# Fitting an antibody to an IS110-like transposase domain

The target is an IS110-like transposase N-terminal domain-containing protein from Actinomycetes: MAVPELWAGTDAGKAEHHCVVIDTEGKRKLSRRVANDEAALLQLIADVLALSGGEPVTWAIDLNAGGAALMIALLTDRFRMRFVEGLGSWVWCRQDLGCVC

The starting binder is an antibody Fv: VH: DVQLQESGPSLVKPSQTLSLTCSVTGDSIDDFDGSWIRKFPGNRLEYMGFVLEGGTKKYNPSLKSRISITRDTSKNQYYLDLNSVTTEDTATYYCANGDMDYWGQGTLVTVSA VL: DIVLTQSPATLSVTPGNSVSLSCRASQSVSALFHWYQQKSHESPRLLIKYERYRDSGIPSRFSGSGSGTDFTLSINSVETEDFGMYFCQQLYRFPYTFGGGTKLEIK

The site centers on a helix running through Glu38, Ala39, Leu42, Gln43, Ala46, Asp47, Leu49, Ala50 and Leu51. On one side lies the strand from Lys29 to Arg32, and on the other, helical Arg78 and Phe79. The antibody's heavy chain reaches the strand, its light chain reaches Phe79, and both meet the central helix.

Heavy and light chain residues carry the prefixes H: and L:, numbered sequentially along each chain; residues without a prefix are the target's. Each variant is built on and compared with the parent sequence, meaning the best design so far. All structures and binding outcomes here are computed predictions, with no measurements behind them.

## The strand edge and Gln43

H:Thr56Asp + L:Tyr96Leu is expected to weaken the complex. In CDR-H2, H:Thr56 hydrogen bonds to the backbone of Lys29, and aspartate trades that bond for salt bridges with Lys27 and Lys29. In CDR-L3, L:Tyr96 rests against Ala50, whereas leucine finds no lasting contact. Exposed salt bridges may be poor compensation for these losses, though either edit could be responsible.

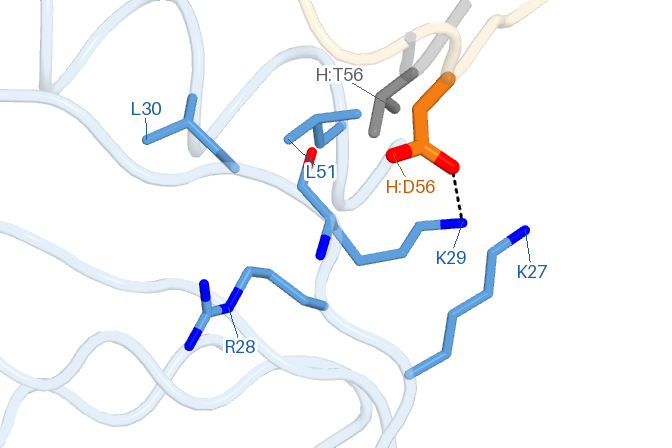
H:Thr56Asp near Lys27 and Lys29, with the old side chain in gray, the new one in orange and target residues in blue. These views use one predicted model apiece and draw its polar contacts as dashes; the description keeps to bonds found in a majority of the models.

The H:Thr56Ser + H:Asp99Thr variant shows better predicted binding and becomes the parent sequence. Serine keeps the bond to the Lys29 backbone while giving up threonine's packing. In CDR-H3, H:Thr99 lies against Gln43 where aspartate hydrogen bonded to it, and L:Tyr50 gains a hydrogen bond to that glutamine. Removing a negative charge near a helix bearing Asp47 may help, but the two edits share the result.

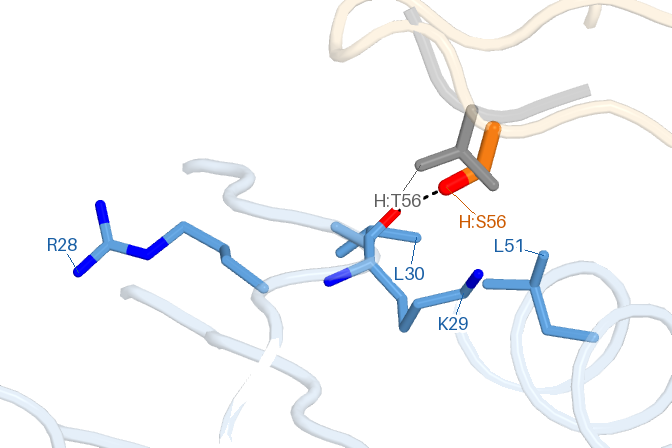
H:Thr56Ser beside Arg28, Lys29 and Leu30.

## Along the central helix

The modelled effect of H:Gly98Trp on binding is a large reduction. This CDR-H3 glycine only grazes Gln43, and with tryptophan there the antibody has no reliable placement on the target. A position with little contact is not necessarily free space: the loop may need glycine's small size or its unusual backbone freedom.

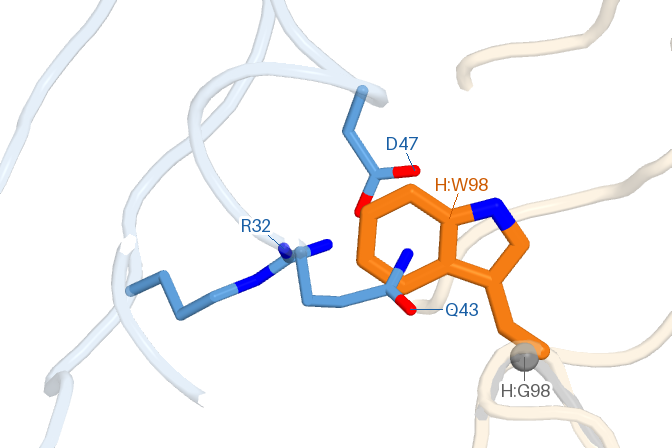
H:Gly98Trp laid onto the parent's pose, with Arg32, Gln43 and Asp47.

H:Phe50Ala + L:Arg52Pro greatly weakens predicted binding, leaving the docking uncertain. Alanine removes the CDR-H2 ring that covers Ala50. Proline removes a positive charge close to Arg78, which sounds helpful, but it also constrains the CDR-L2 backbone. Lost packing and a distorted loop are both plausible causes.

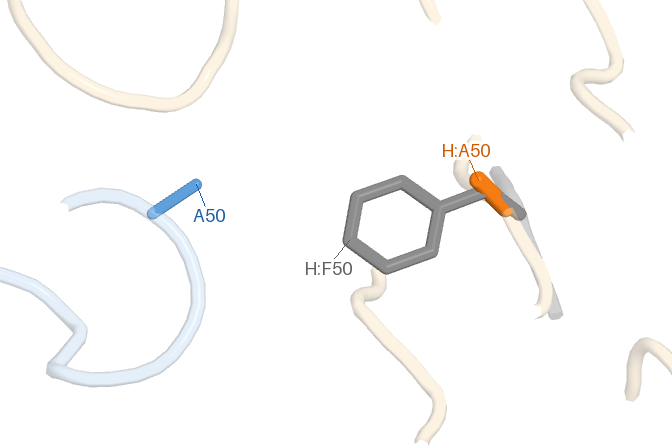
H:Phe50Ala next to the target's Ala50.

H:Gly98Ala + L:Leu91Val + L:Tyr96Met is likely a much poorer binder than the parent sequence. H:Ala98 makes no steady contact, L:Val91 skims Ala46 much as leucine did, and L:Met96 only brushes the Ala50 that tyrosine leaned on. These modest contact changes do not fully explain so large a drop.

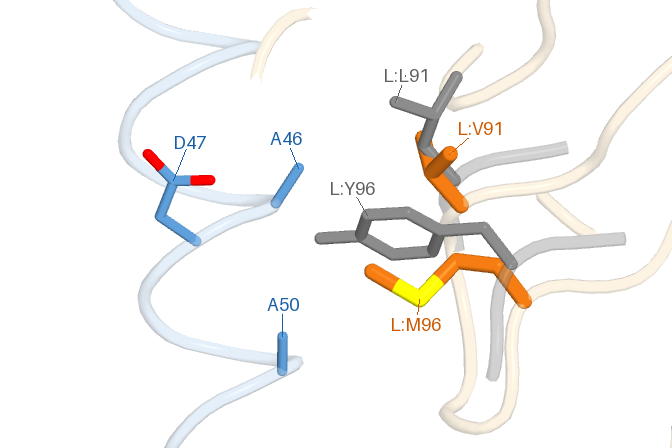
L:Tyr96Met and L:Leu91Val facing Ala46, Asp47 and Ala50.

## The Leu42 and Phe79 patch and its surroundings

As far as predicted binding goes, H:Thr99Leu + L:Leu32Phe is highly detrimental. In the parent, H:Thr99 sits against Gln43, and L:Leu32 of CDR-L1 nestles among Leu42, Ala46 and Phe79. Both replacements are larger, and no dependable binding arrangement emerges. Crowding at either position could be the reason.

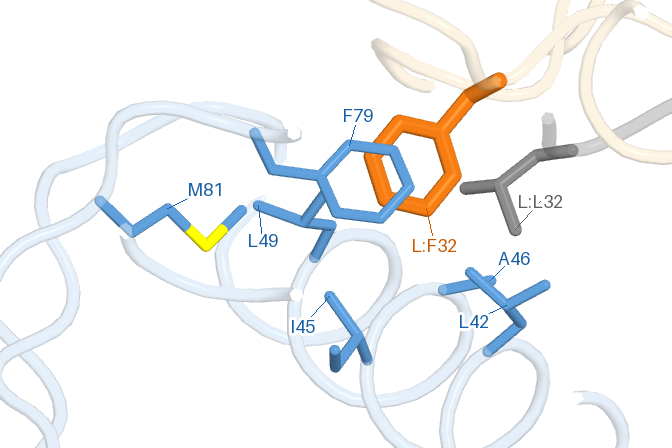
L:Leu32Phe among Leu42, Ile45, Ala46 and Phe79.

H:Ser56Asp + L:Ser30Asn + L:Tyr53Trp is expected to weaken the complex severely. The edits replace the serine bonded to the Lys29 backbone, the serine touching Phe79, and the tyrosine that both lies against and hydrogen bonds to Glu38. The model cannot settle on a complex, so the individual effects stay unresolved.

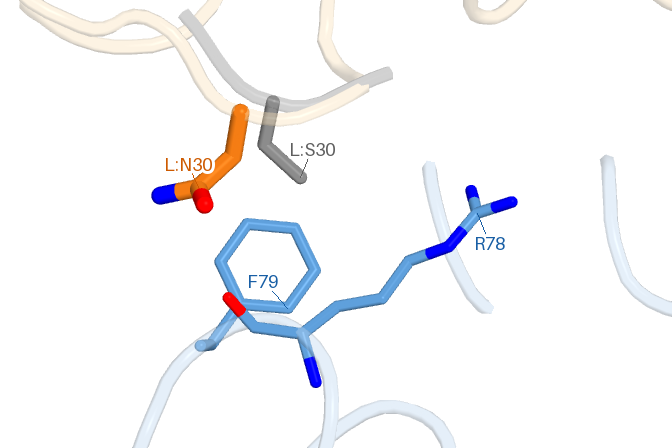
L:Ser30Asn beside Arg78 and Phe79.

The H:Gly98Asn + L:Leu32Phe variant shows much poorer predicted binding. H:Asn98 makes only glancing contact with Gln43 and Asp47. L:Phe32 keeps leucine's partners and also reaches Ile45, but L:Tyr92 loses its contact with Phe79. The larger ring may gain ground at its neighbor's expense, although replacing the glycine could account for the drop too.

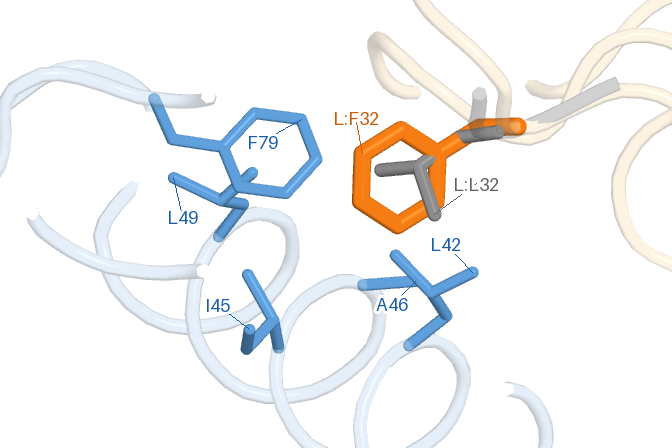
L:Leu32Phe with Leu42, Ile45, Ala46, Leu49 and Phe79.

The predicted effect of L:Leu32Asp on binding is a steep reduction, with no trustworthy docking left. This single edit puts a short, charged side chain where leucine meets Leu42, Ala46 and Phe79. A carboxylate buried there would give up its water without finding a polar partner, so the patch probably needs a nonpolar occupant.

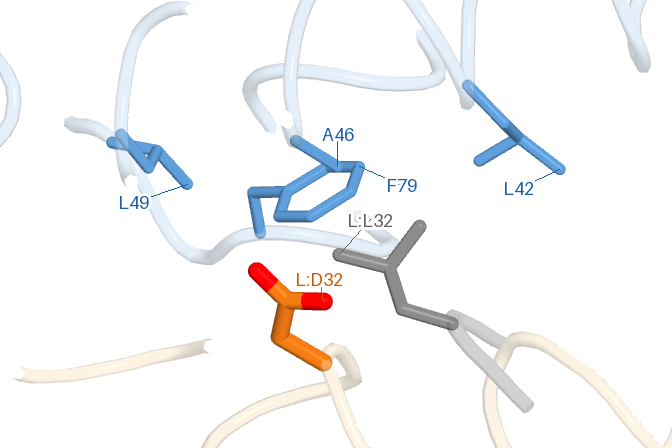
L:Leu32Asp facing Leu42, Ala46 and Phe79.

## Across the helix, from Glu38 to Leu51

H:Phe50Tyr + H:Gly98Thr sharply weakens modelled binding, and the antibody's position becomes uncertain. Tyrosine adds a hydroxyl to the ring covering Ala50, while threonine puts a branched side chain near Gln43. Either could be at fault, though the result echoes the earlier replacements of H:Gly98.

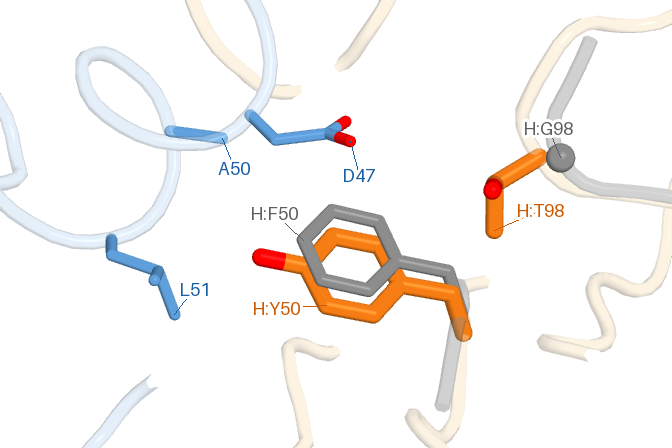
H:Phe50Tyr and H:Gly98Thr laid onto the parent's pose, near Asp47, Ala50 and Leu51.

L:Tyr53Met is predicted to bind better than the parent sequence and takes its place. This CDR-L2 position gives up its hydrogen bond to Glu38, but methionine still lies against that residue and now touches Ala39 as well. A flexible, nonpolar chain seems to fit this end of the helix better than a ring. The lost bond may have been worth little, since water competes for an exposed glutamate.

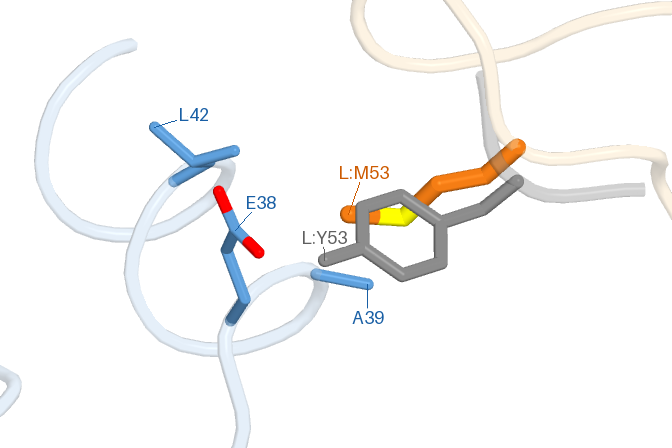
L:Tyr53Met alongside Glu38, Ala39 and Leu42.

For predicted binding, H:Ser56Gly + L:Leu91Ile + L:Tyr96Arg is beneficial, and all three edits carry forward. H:Gly56 bonds to Lys29 backbone to backbone, and H:Glu53 gains the same kind of bond with Ser31. L:Ile91 sits firmly against Ala46, which leucine only skimmed. L:Arg96 exchanges tyrosine's contact with Ala50 for a salt bridge to Asp47 and a hydrogen bond to the Ala46 backbone.

Arginine's length and charge suit that acidic spot, although no edit can be credited alone. The gain comes despite the loss of the L:Glu51 salt bridge to Arg78, the L:Ser30 bond to the Arg78 backbone and the L:Ala31 contact with Leu42.

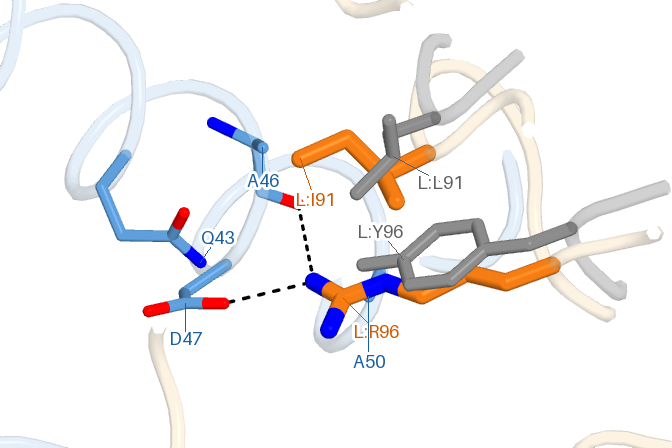
L:Tyr96Arg and L:Leu91Ile near Gln43, Ala46, Asp47 and Ala50.

## The nonpolar face, from Leu42 to Leu51

H:Phe50Ser + H:Glu53Asp + L:Tyr92Leu is expected to weaken the complex greatly, and yields no convincing bound structure. It removes the ring over Ala50 and Leu51 and the ring against Leu49 and Phe79. It also shortens H:Glu53, whose bond to Ser31 uses only the backbone. Losing both aromatic contacts is the more obvious explanation, but remains an inference.

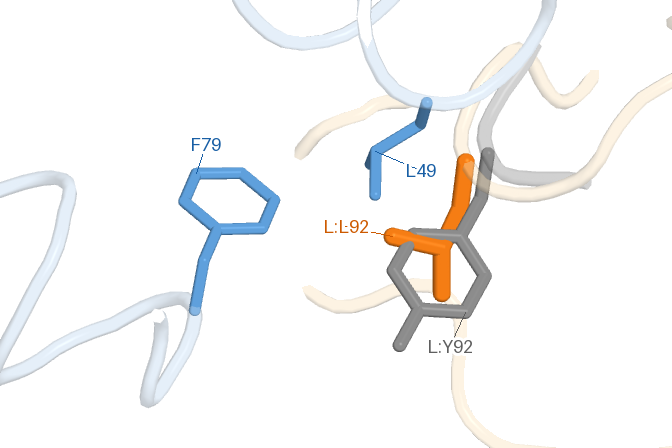
L:Tyr92Leu laid onto the parent's pose, beside Leu49 and Phe79.

The H:Lys57Ser + L:Leu32Glu + L:Tyr50Glu variant shows far poorer computed binding. H:Ser57 is as marginal against Leu51 as lysine was. L:Glu32 keeps leucine's neighbors but brings a charge among them, while L:Glu50 stays against Ala39 and Leu42 and loses both the packing and the hydrogen bond with Gln43.

The polar links to Arg78 return, but H:Lys58 leaves Leu51, L:Ser30 leaves Phe79, L:Tyr92 leaves Leu49, and L:Arg93 approaches the like charge of Arg94. Pressing carboxylates onto a largely nonpolar surface probably costs much here.

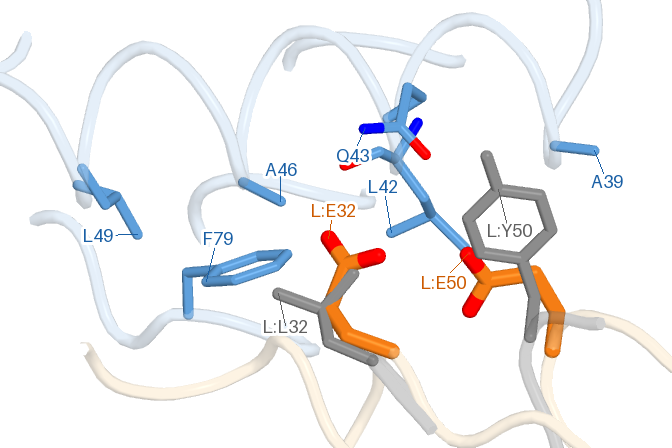
L:Leu32Glu and L:Tyr50Glu facing Leu42, Gln43, Ala46 and Phe79.

The effect of L:Tyr92Glu on predicted binding is a reduction. Tyrosine spans Leu49 and Phe79, whereas glutamate merely brushes Leu49. L:Ala31 regains Leu42, but H:Lys58 slips off Leu51. As a lone edit, this suggests that the broad ring contributes nonpolar contact that a carboxylate cannot supply.

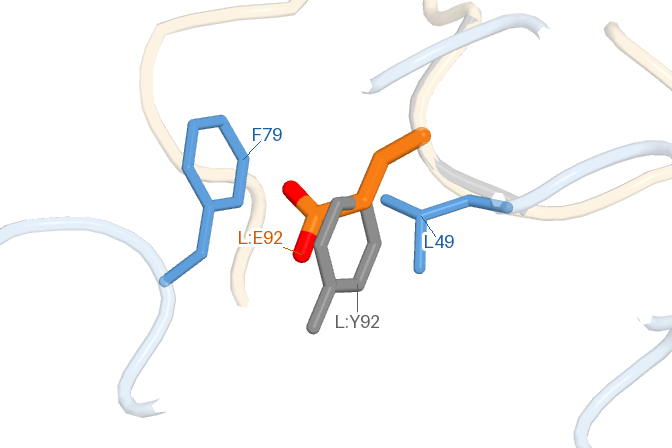
L:Tyr92Glu next to Leu49 and Phe79.

L:Ile91Trp weakens modelled binding. Tryptophan keeps the Ala46 contact and adds Gln43. The H:Gly98 backbone also bonds to Gln43, and L:Ser30 and L:Ala31 recover their contacts with Arg78 and Leu42, while H:Lys58 loses Leu51. These mostly added contacts do not explain the decline, though the bulky ring may strain the fit.

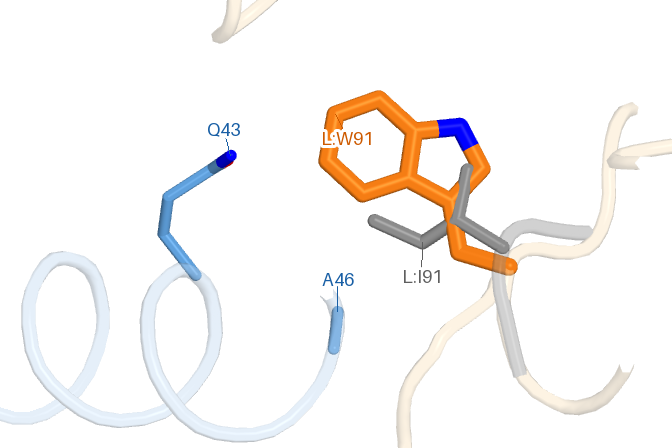
L:Ile91Trp beside Gln43 and Ala46.

H:Phe50Tyr + L:Leu32Met is likely a far poorer binder than the parent sequence, with no well-defined docking. Both edits look conservative: a hydroxyl on the ring over Ala50 and Leu51, and an unbranched chain among Leu42, Ala46 and Phe79. At least one of these spots appears sensitive to small changes in shape or polarity.

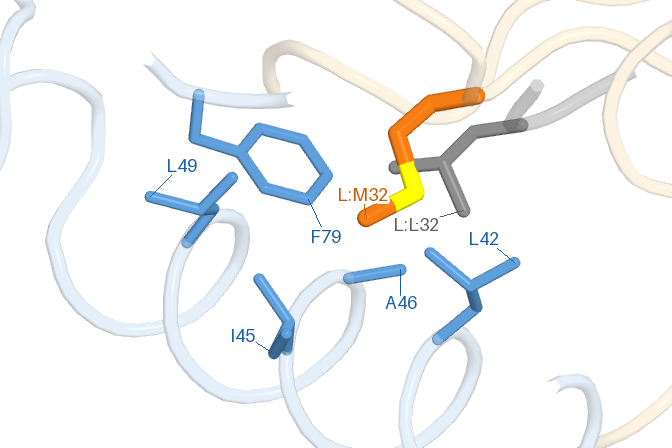
L:Leu32Met among Leu42, Ile45, Ala46 and Phe79.

## The complete interface

The best design overall carries H:Thr56Gly + H:Asp99Thr + L:Tyr53Met + L:Leu91Ile + L:Tyr96Arg, with the glycine reached by way of serine. It is predicted to bind far better than the starting antibody, and its interface is modelled with confidence.

Its sequence is: VH: DVQLQESGPSLVKPSQTLSLTCSVTGDSIDDFDGSWIRKFPGNRLEYMGFVLEGGGKKYNPSLKSRISITRDTSKNQYYLDLNSVTTEDTATYYCANGTMDYWGQGTLVTVSA VL: DIVLTQSPATLSVTPGNSVSLSCRASQSVSALFHWYQQKSHESPRLLIKYERMRDSGIPSRFSGSGSGTDFTLSINSVETEDFGMYFCQQIYRFPRTFGGGTKLEIK

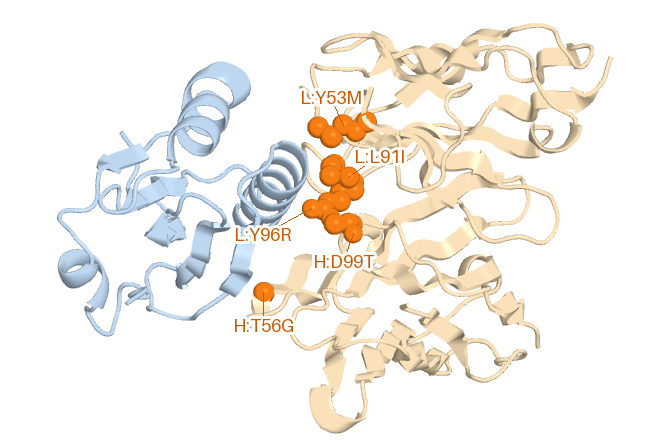
The whole final complex, with the target in pale blue, the binder in pale orange and side chains that differ from the start as orange spheres.

## What this target wants

The predictions favor close nonpolar cover along the helix and Phe79. That means leucine at L:32 against Leu42, Ala46 and Phe79, tyrosine at L:92 across Leu49 and Phe79, and compact isoleucine at L:91 on Ala46. Flexible methionine at L:53 suits Glu38 and Ala39. Phenylalanine at H:50 over Ala50 and Leu51 also looks worth keeping, though it is only ever changed alongside other residues.

The favored design places its polar contacts around that cover. L:Arg96 and H:Asp33 pair with Asp47 and Arg32 respectively, L:Tyr50 hydrogen bonds to Gln43 with small, neutral H:Thr99 alongside, and the backbones of H:Glu53 and H:Gly56 bond to the strand. The evidence for H:Gly56, H:Thr99 and L:Arg96 comes from combined edits.

The predictions disfavor acidic side chains at L:32 and L:92 and tryptophan at L:91. Every variant that replaces H:Gly98 or L:Leu32 fares much worse, so both are best left in place. Extra contacts and salt bridges alone are a poor guide on this surface, where the models appear to reward side chains that match the size and polarity of the spot they cover.